# Mutating an antibody Fv against a bacterial endonuclease

A tryptophan on a helix of a bacterial endonuclease marks the site where this antibody Fv is modelled to bind. Every verdict on binding below is a prediction, and the structures are likewise computed, not measured.

Target: MKYWVYALWSESHDKIYVGFTNNLERRLSQHANGESTYTRKFRPWQCFFTEMASTKEEALKKETYYKSGWGRRRLQKELEEWQSGRMRQS

Starting Fv: VH: QVQLVQSGAEVKKPGASVKVSCKASGYTFTDHPIHWVRQAPGQGLEWMGYIDPKDGETKYNEKFRGKATMTSDTSASTAYMELSSLRSDDTAVYYCARQDDDTHTLDYWGQGTTVTVSS VL: DIVMTQSPSTLSASVGDRVTITCKASQDIYYFLAWYQQKPGKAPKLLISDATSLQSGVPSRFSGSGSGTEFTLTISSLQPDDFATYFCQQYYDTSLTFGQGTKLEIK

Binder residues carry H: or L: for the heavy or light chain, and target residues have no prefix. Numbering is sequential along each chain rather than by an antibody scheme.

At the start, W70 is surrounded by H:H35, H:Y50, H:Q99, L:T94 and L:L96. Beside it, R73 and K77 face the acidic CDR-H2 residues H:D52, H:D55 and H:E57, while CDR-L1 aromatics cover K61, T64, Y65 and S68. Each mutant is built from and compared with the reference, the best design so far.

## H:D101I and L:T94E

H:D101I with L:T94E ranks far worse. In CDR-L3, L:T94 rests against G69, W70 and R73, whereas H:D101 in CDR-H3 has no stable contact. The mutant cannot be placed reliably, but glutamate may be too long or too charged for the threonine's niche.

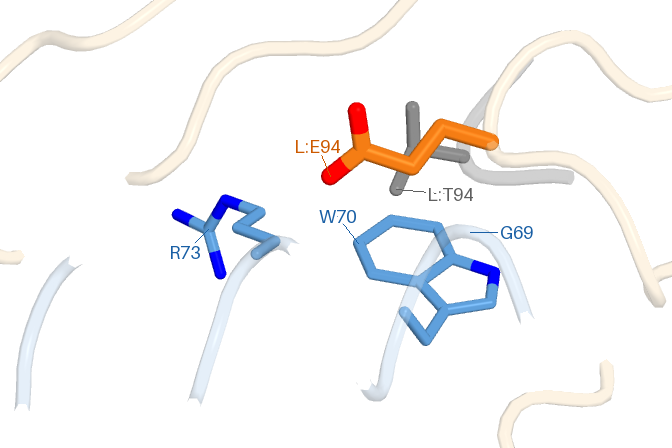
L:T94E near G69, W70 and R73, with the old side chain gray, the new one orange and target residues blue. Only one of the repeated predictions is pictured each time, with dashes for its possible hydrogen bonds; the discussion ignores those that don't recur across predictions.

## H:Q99G and L:T94N

With H:Q99G and L:T94N, predicted affinity falls sharply. Both original residues touch W70. Glycine removes a CDR-H3 side chain and asparagine lacks threonine's methyl group, so the indole plausibly loses cover, though the new geometry is uncertain.

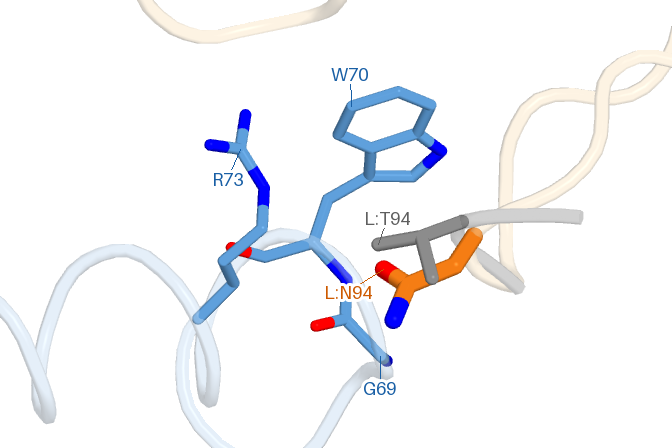
L:T94N beside G69, W70 and R73.

## L:Y30L and L:D50S

The L:Y30L, L:D50S mutant is predicted to bind more weakly. L:Y30 in CDR-L1 lies against T64, and L:D50 in CDR-L2 grazes K61. No dependable pose emerges; losing either the flat ring or the charge near the lysine could matter.

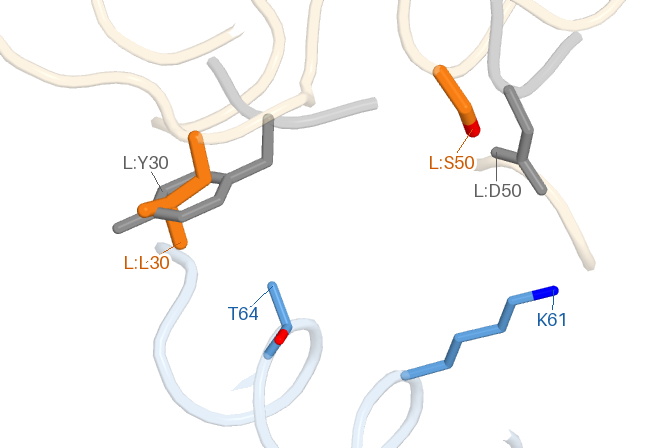
L:Y30L and L:D50S with K61 and T64.

## L:Y30I and L:T94E

Pairing L:Y30I with L:T94E makes the modelled interaction much weaker. The ring on T64 and the threonine beside W70 are replaced together. Their successors' contacts are unresolved, so the cost cannot be divided.

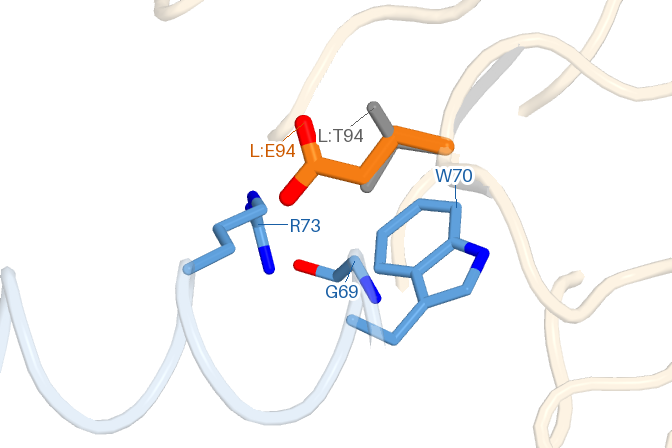
L:T94E laid onto the reference pose near G69, W70 and R73.

## L:F32Y and L:D50E

Predicted affinity falls with L:F32Y and L:D50E. L:F32 touches T64, Y65 and S68, but tyrosine keeps only S68. L:E50 has no lasting contact, and L:Y31 loses its packing on T64. The added hydroxyl may displace CDR-L1 from the helix, although the longer acid could also contribute.

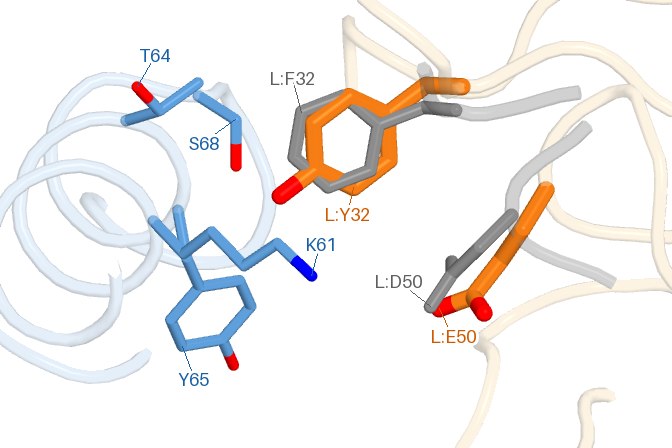
L:F32Y and L:D50E with K61, T64, Y65 and S68.

## H:E57Y and L:D50Y

H:E57Y plus L:D50Y ranks much worse. H:E57 forms salt bridges with R73 and K77, which a neutral tyrosine cannot replace, and the acid near K61 also goes. Poorer charge pairing is a likely cause, with no trustworthy structure to confirm it.

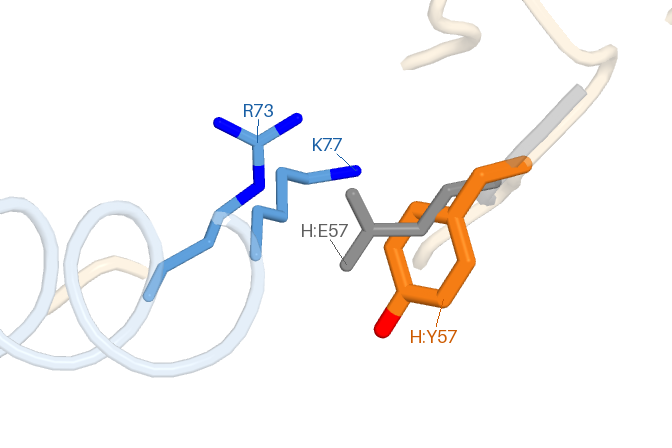
H:E57Y overlaid on the reference pose beside R73 and K77.

## L:Y92G and L:T94E

The L:Y92G, L:T94E mutant is predicted to bind far more weakly. L:Y92 leans on S68 and shares a backbone hydrogen bond with G69. The new arrangement is unclear, but glycine could loosen CDR-L3 while glutamate crowds W70.

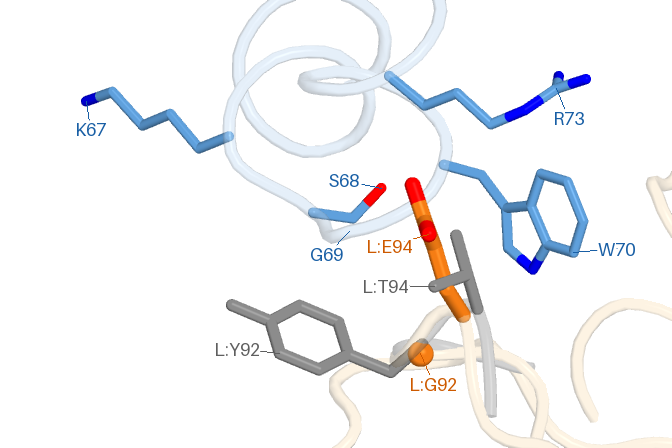
L:T94E and L:Y92G on the reference pose, with K67, S68, G69, W70 and R73.

## H:Y50V and L:Y92F

With H:Y50V and L:Y92F, the modelled interaction gets weaker. H:Y50 in CDR-H2 packs against W70 and hydrogen-bonds to R73. Losing that ring seems costlier than losing the L:Y92 hydroxyl, though no reliable model settles the question.

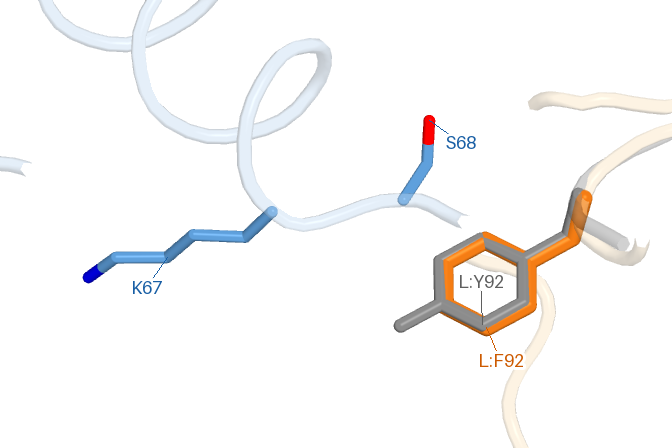
L:Y92F placed on the reference pose near K67 and S68.

## L:Y91L and L:T94Q

Predicted affinity drops steeply for L:Y91L with L:T94Q. L:Y91 only brushes W70, while L:T94 sits against it. The mutant's contacts are unknown; glutamine may be too long here even without a charge.

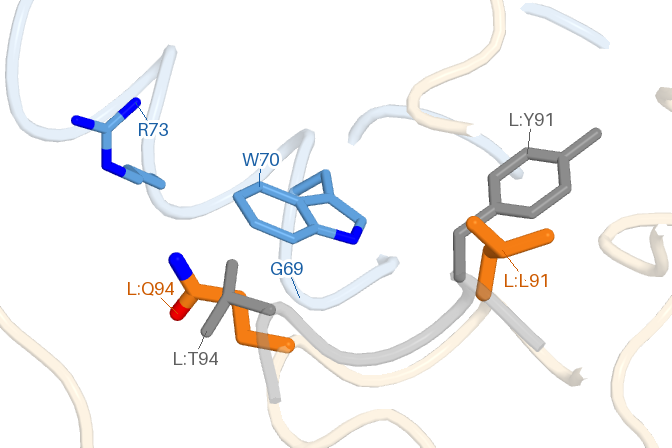
L:T94Q and L:Y91L with G69, W70 and R73.

## L:Y30W and L:Y91W

L:Y30W with L:Y91W ranks far below the reference. The tyrosines lie on T64 and at the edge of W70, respectively. Larger rings may not fit, but no convincing complex is available to show a clash.

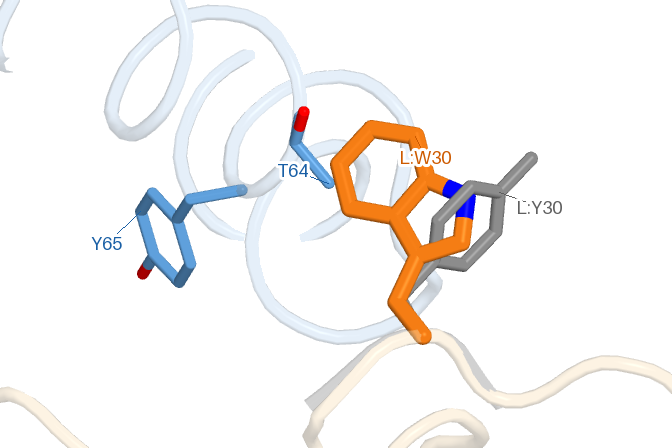
L:Y30W superimposed on the reference pose by T64 and Y65.

## L:D93Q and L:T94S

L:D93Q and L:T94S greatly weaken the modelled interaction. L:D93 makes a backbone hydrogen bond to W70, which glutamine could in principle retain. With the pose uncertain, an altered loop shape and the loss of threonine's methyl group both remain possible causes.

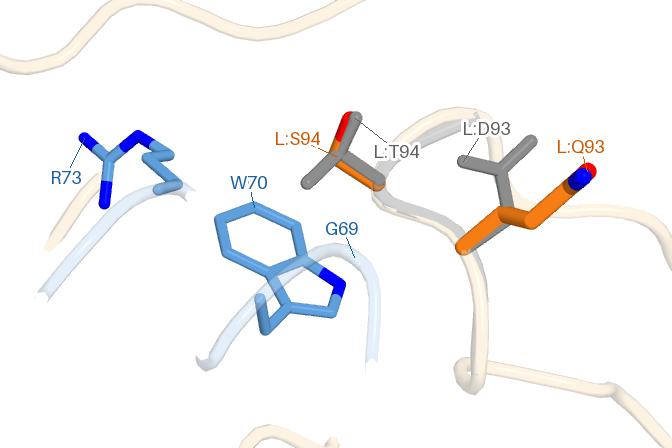
L:T94S and L:D93Q on the reference pose, with G69, W70 and R73.

## H:Y50F and H:H104P

The H:Y50F, H:H104P mutant is predicted to bind more tightly and becomes the reference. H:F50 gives up the hydrogen bond to R73 but packs against both R73 and W70. In CDR-H3, histidine's hydrogen bond and packing with Y65 give way to proline touching W70. More nonpolar cover for the indole may outweigh the lost hydrogen bonds, though neither mutation is tested alone.

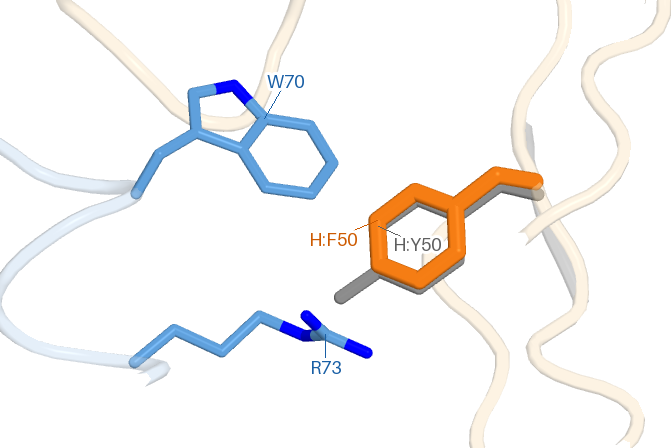
H:Y50F beside W70 and R73.

## L:Y91N and L:Y92E

Predicted affinity rises with L:Y91N and L:Y92E, and both carry forward. The contacts do not explain the gain: L:N91 still only skims W70, L:E92 keeps the S68 packing and G69 backbone bond, and L:T94 loses its packing on G69. Added negative charge may suit this basic site.

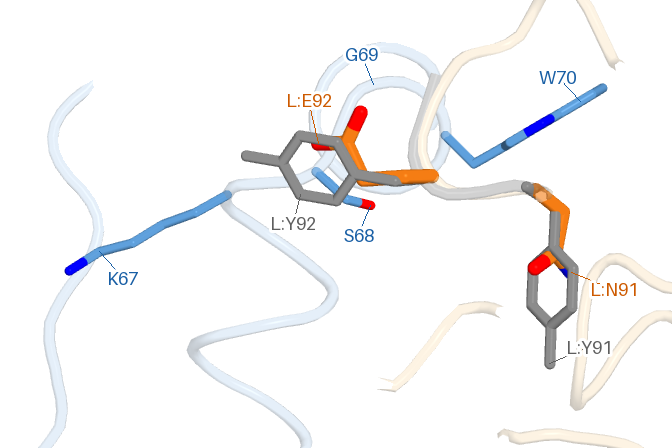
L:Y92E and L:Y91N with K67, S68, G69 and W70.

## H:D52E and H:D102K

H:D52E with H:D102K ranks about level, so the reference stands. H:D52 pairs with R73 and K77, but H:E52 pairs only with R73, and H:E57 stops packing against R73. Neither H:D102 nor H:K102 contacts the target consistently. Neighboring acids may be enough to satisfy K77.

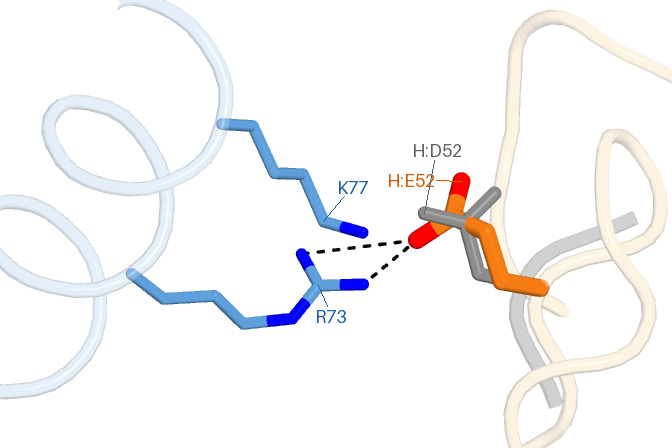
H:D52E near R73 and K77.

## H:F50Y and H:E57Q

Combining H:F50Y with H:E57Q lowers predicted affinity sharply. The ring against W70 and R73 regains its hydroxyl, while the acid bridging R73 and K77 becomes a neutral amide. The mutant has no clear placement, but the result agrees with H:E57Y in suggesting that this charge matters.

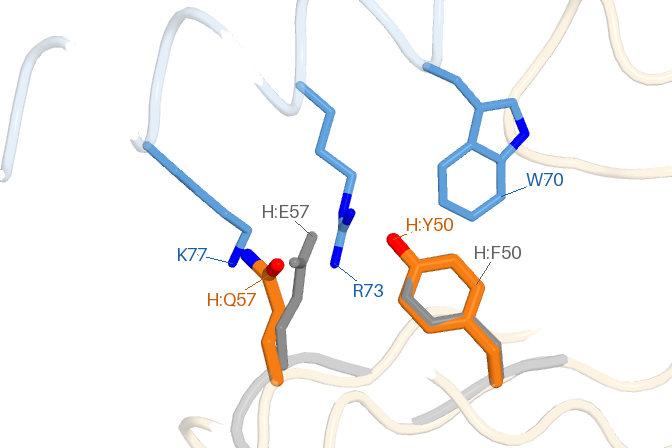
H:F50Y and H:E57Q laid onto the reference pose with W70, R73 and K77.

## H:D52A and L:E92Y

The modelled interaction gets far weaker with H:D52A and L:E92Y. Alanine cannot form salt bridges to R73 or K77, and tyrosine returns to the position beside S68. Removing both acids probably erodes attraction to the site, although the new contacts are undetermined.

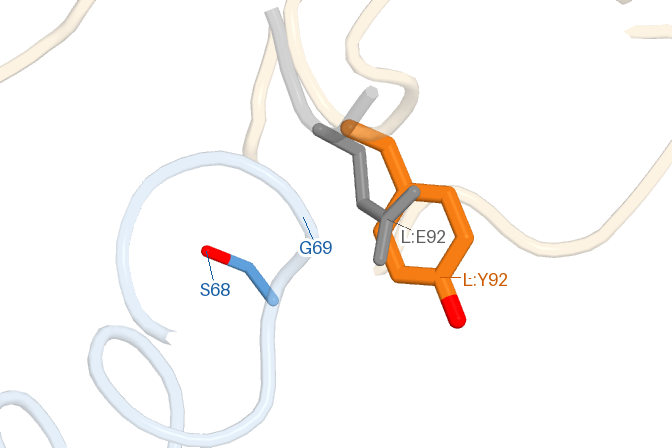
L:E92Y overlaid on the reference pose at S68 and G69.

## L:Y31D and L:T94V

L:Y31D with L:T94V is predicted to bind much more weakly. L:Y31 lies across K61 and T64 and hydrogen-bonds to the K61 backbone, a reach aspartate probably lacks. Valine keeps threonine's shape by W70 and R73 but drops its hydroxyl. Without a credible pose, either could be responsible.

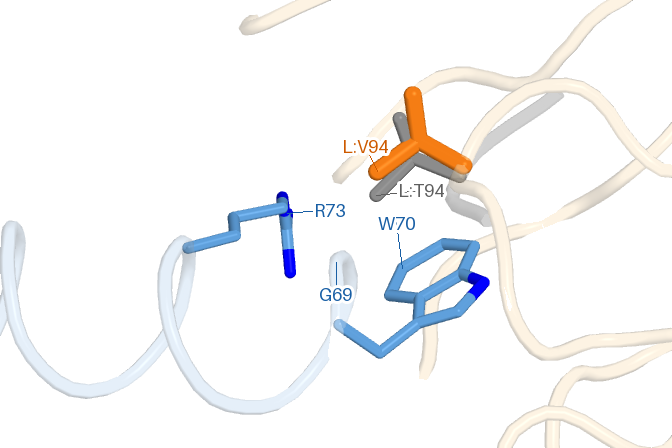
L:T94V on the reference pose near G69, W70 and R73.

## H:P33I and H:D102K

H:P33I with H:D102K ranks better, and both are kept. In CDR-H1, a proline that just reaches R73 becomes an isoleucine resting on W70. H:K102, like the aspartate, has no steady partner, and H:E57 loses its packing on R73 while retaining its salt bridges. Extra cover for W70 is the likelier explanation, but no mutant isolates it.

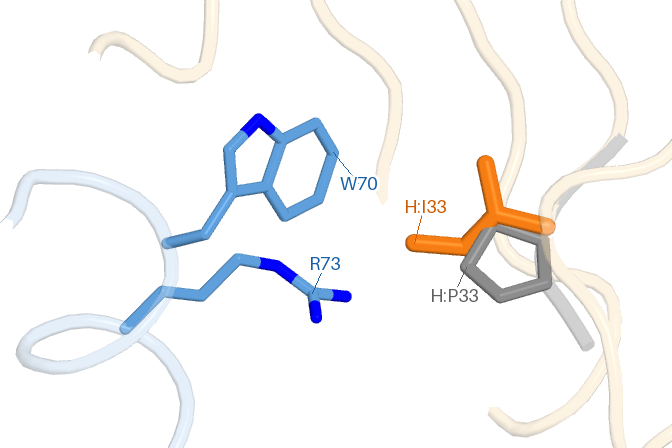
H:P33I beside W70 and R73.

## The resulting Fv

The best design carries H:P33I, H:Y50F, H:D102K, H:H104P, L:Y91N and L:Y92E. It ranks far better than the start, and its interface is predicted with confidence.

Final Fv: VH: QVQLVQSGAEVKKPGASVKVSCKASGYTFTDHIIHWVRQAPGQGLEWMGFIDPKDGETKYNEKFRGKATMTSDTSASTAYMELSSLRSDDTAVYYCARQDDKTPTLDYWGQGTTVTVSS VL: DIVMTQSPSTLSASVGDRVTITCKASQDIYYFLAWYQQKPGKAPKLLISDATSLQSGVPSRFSGSGSGTEFTLTISSLQPDDFATYFCQQNEDTSLTFGQGTKLEIK

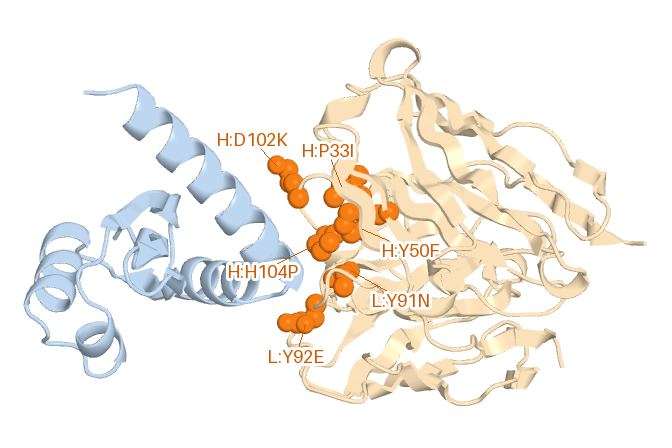
The whole final complex, with the target pale blue, the binder pale orange and side chains that differ from the start as orange spheres.

## What this target wants

The predictions favor a close, largely nonpolar enclosure for W70: H:I33, H:F50, H:P104 and L:L96, alongside H:H35, H:Q99 and L:T94. They also favor acids facing the basic residues, with H:D52, H:D55 and H:E57 around R73 and K77, and L:D50 forming a salt bridge to K61 in the final model. Glutamate appears tolerable in place of H:D52.

On the light chain, the models favor aromatic L:Y30, L:Y31 and L:F32 along the stretch from K61 to S68. In CDR-L3 they prefer the smaller, polar L:N91 and L:E92 pair, with backbone hydrogen bonds to G69 and W70 preserved.

Because mutations come in pairs, advice on single positions is inferred. The predictions argue against neutralizing H:D52 or H:E57, removing the ring of H:F50, or reshaping the CDR-L1 aromatics. Most consistently, they favor leaving L:T94 alone, since every mutant that replaces this small, branched, hydroxyl-bearing residue ranks far worse.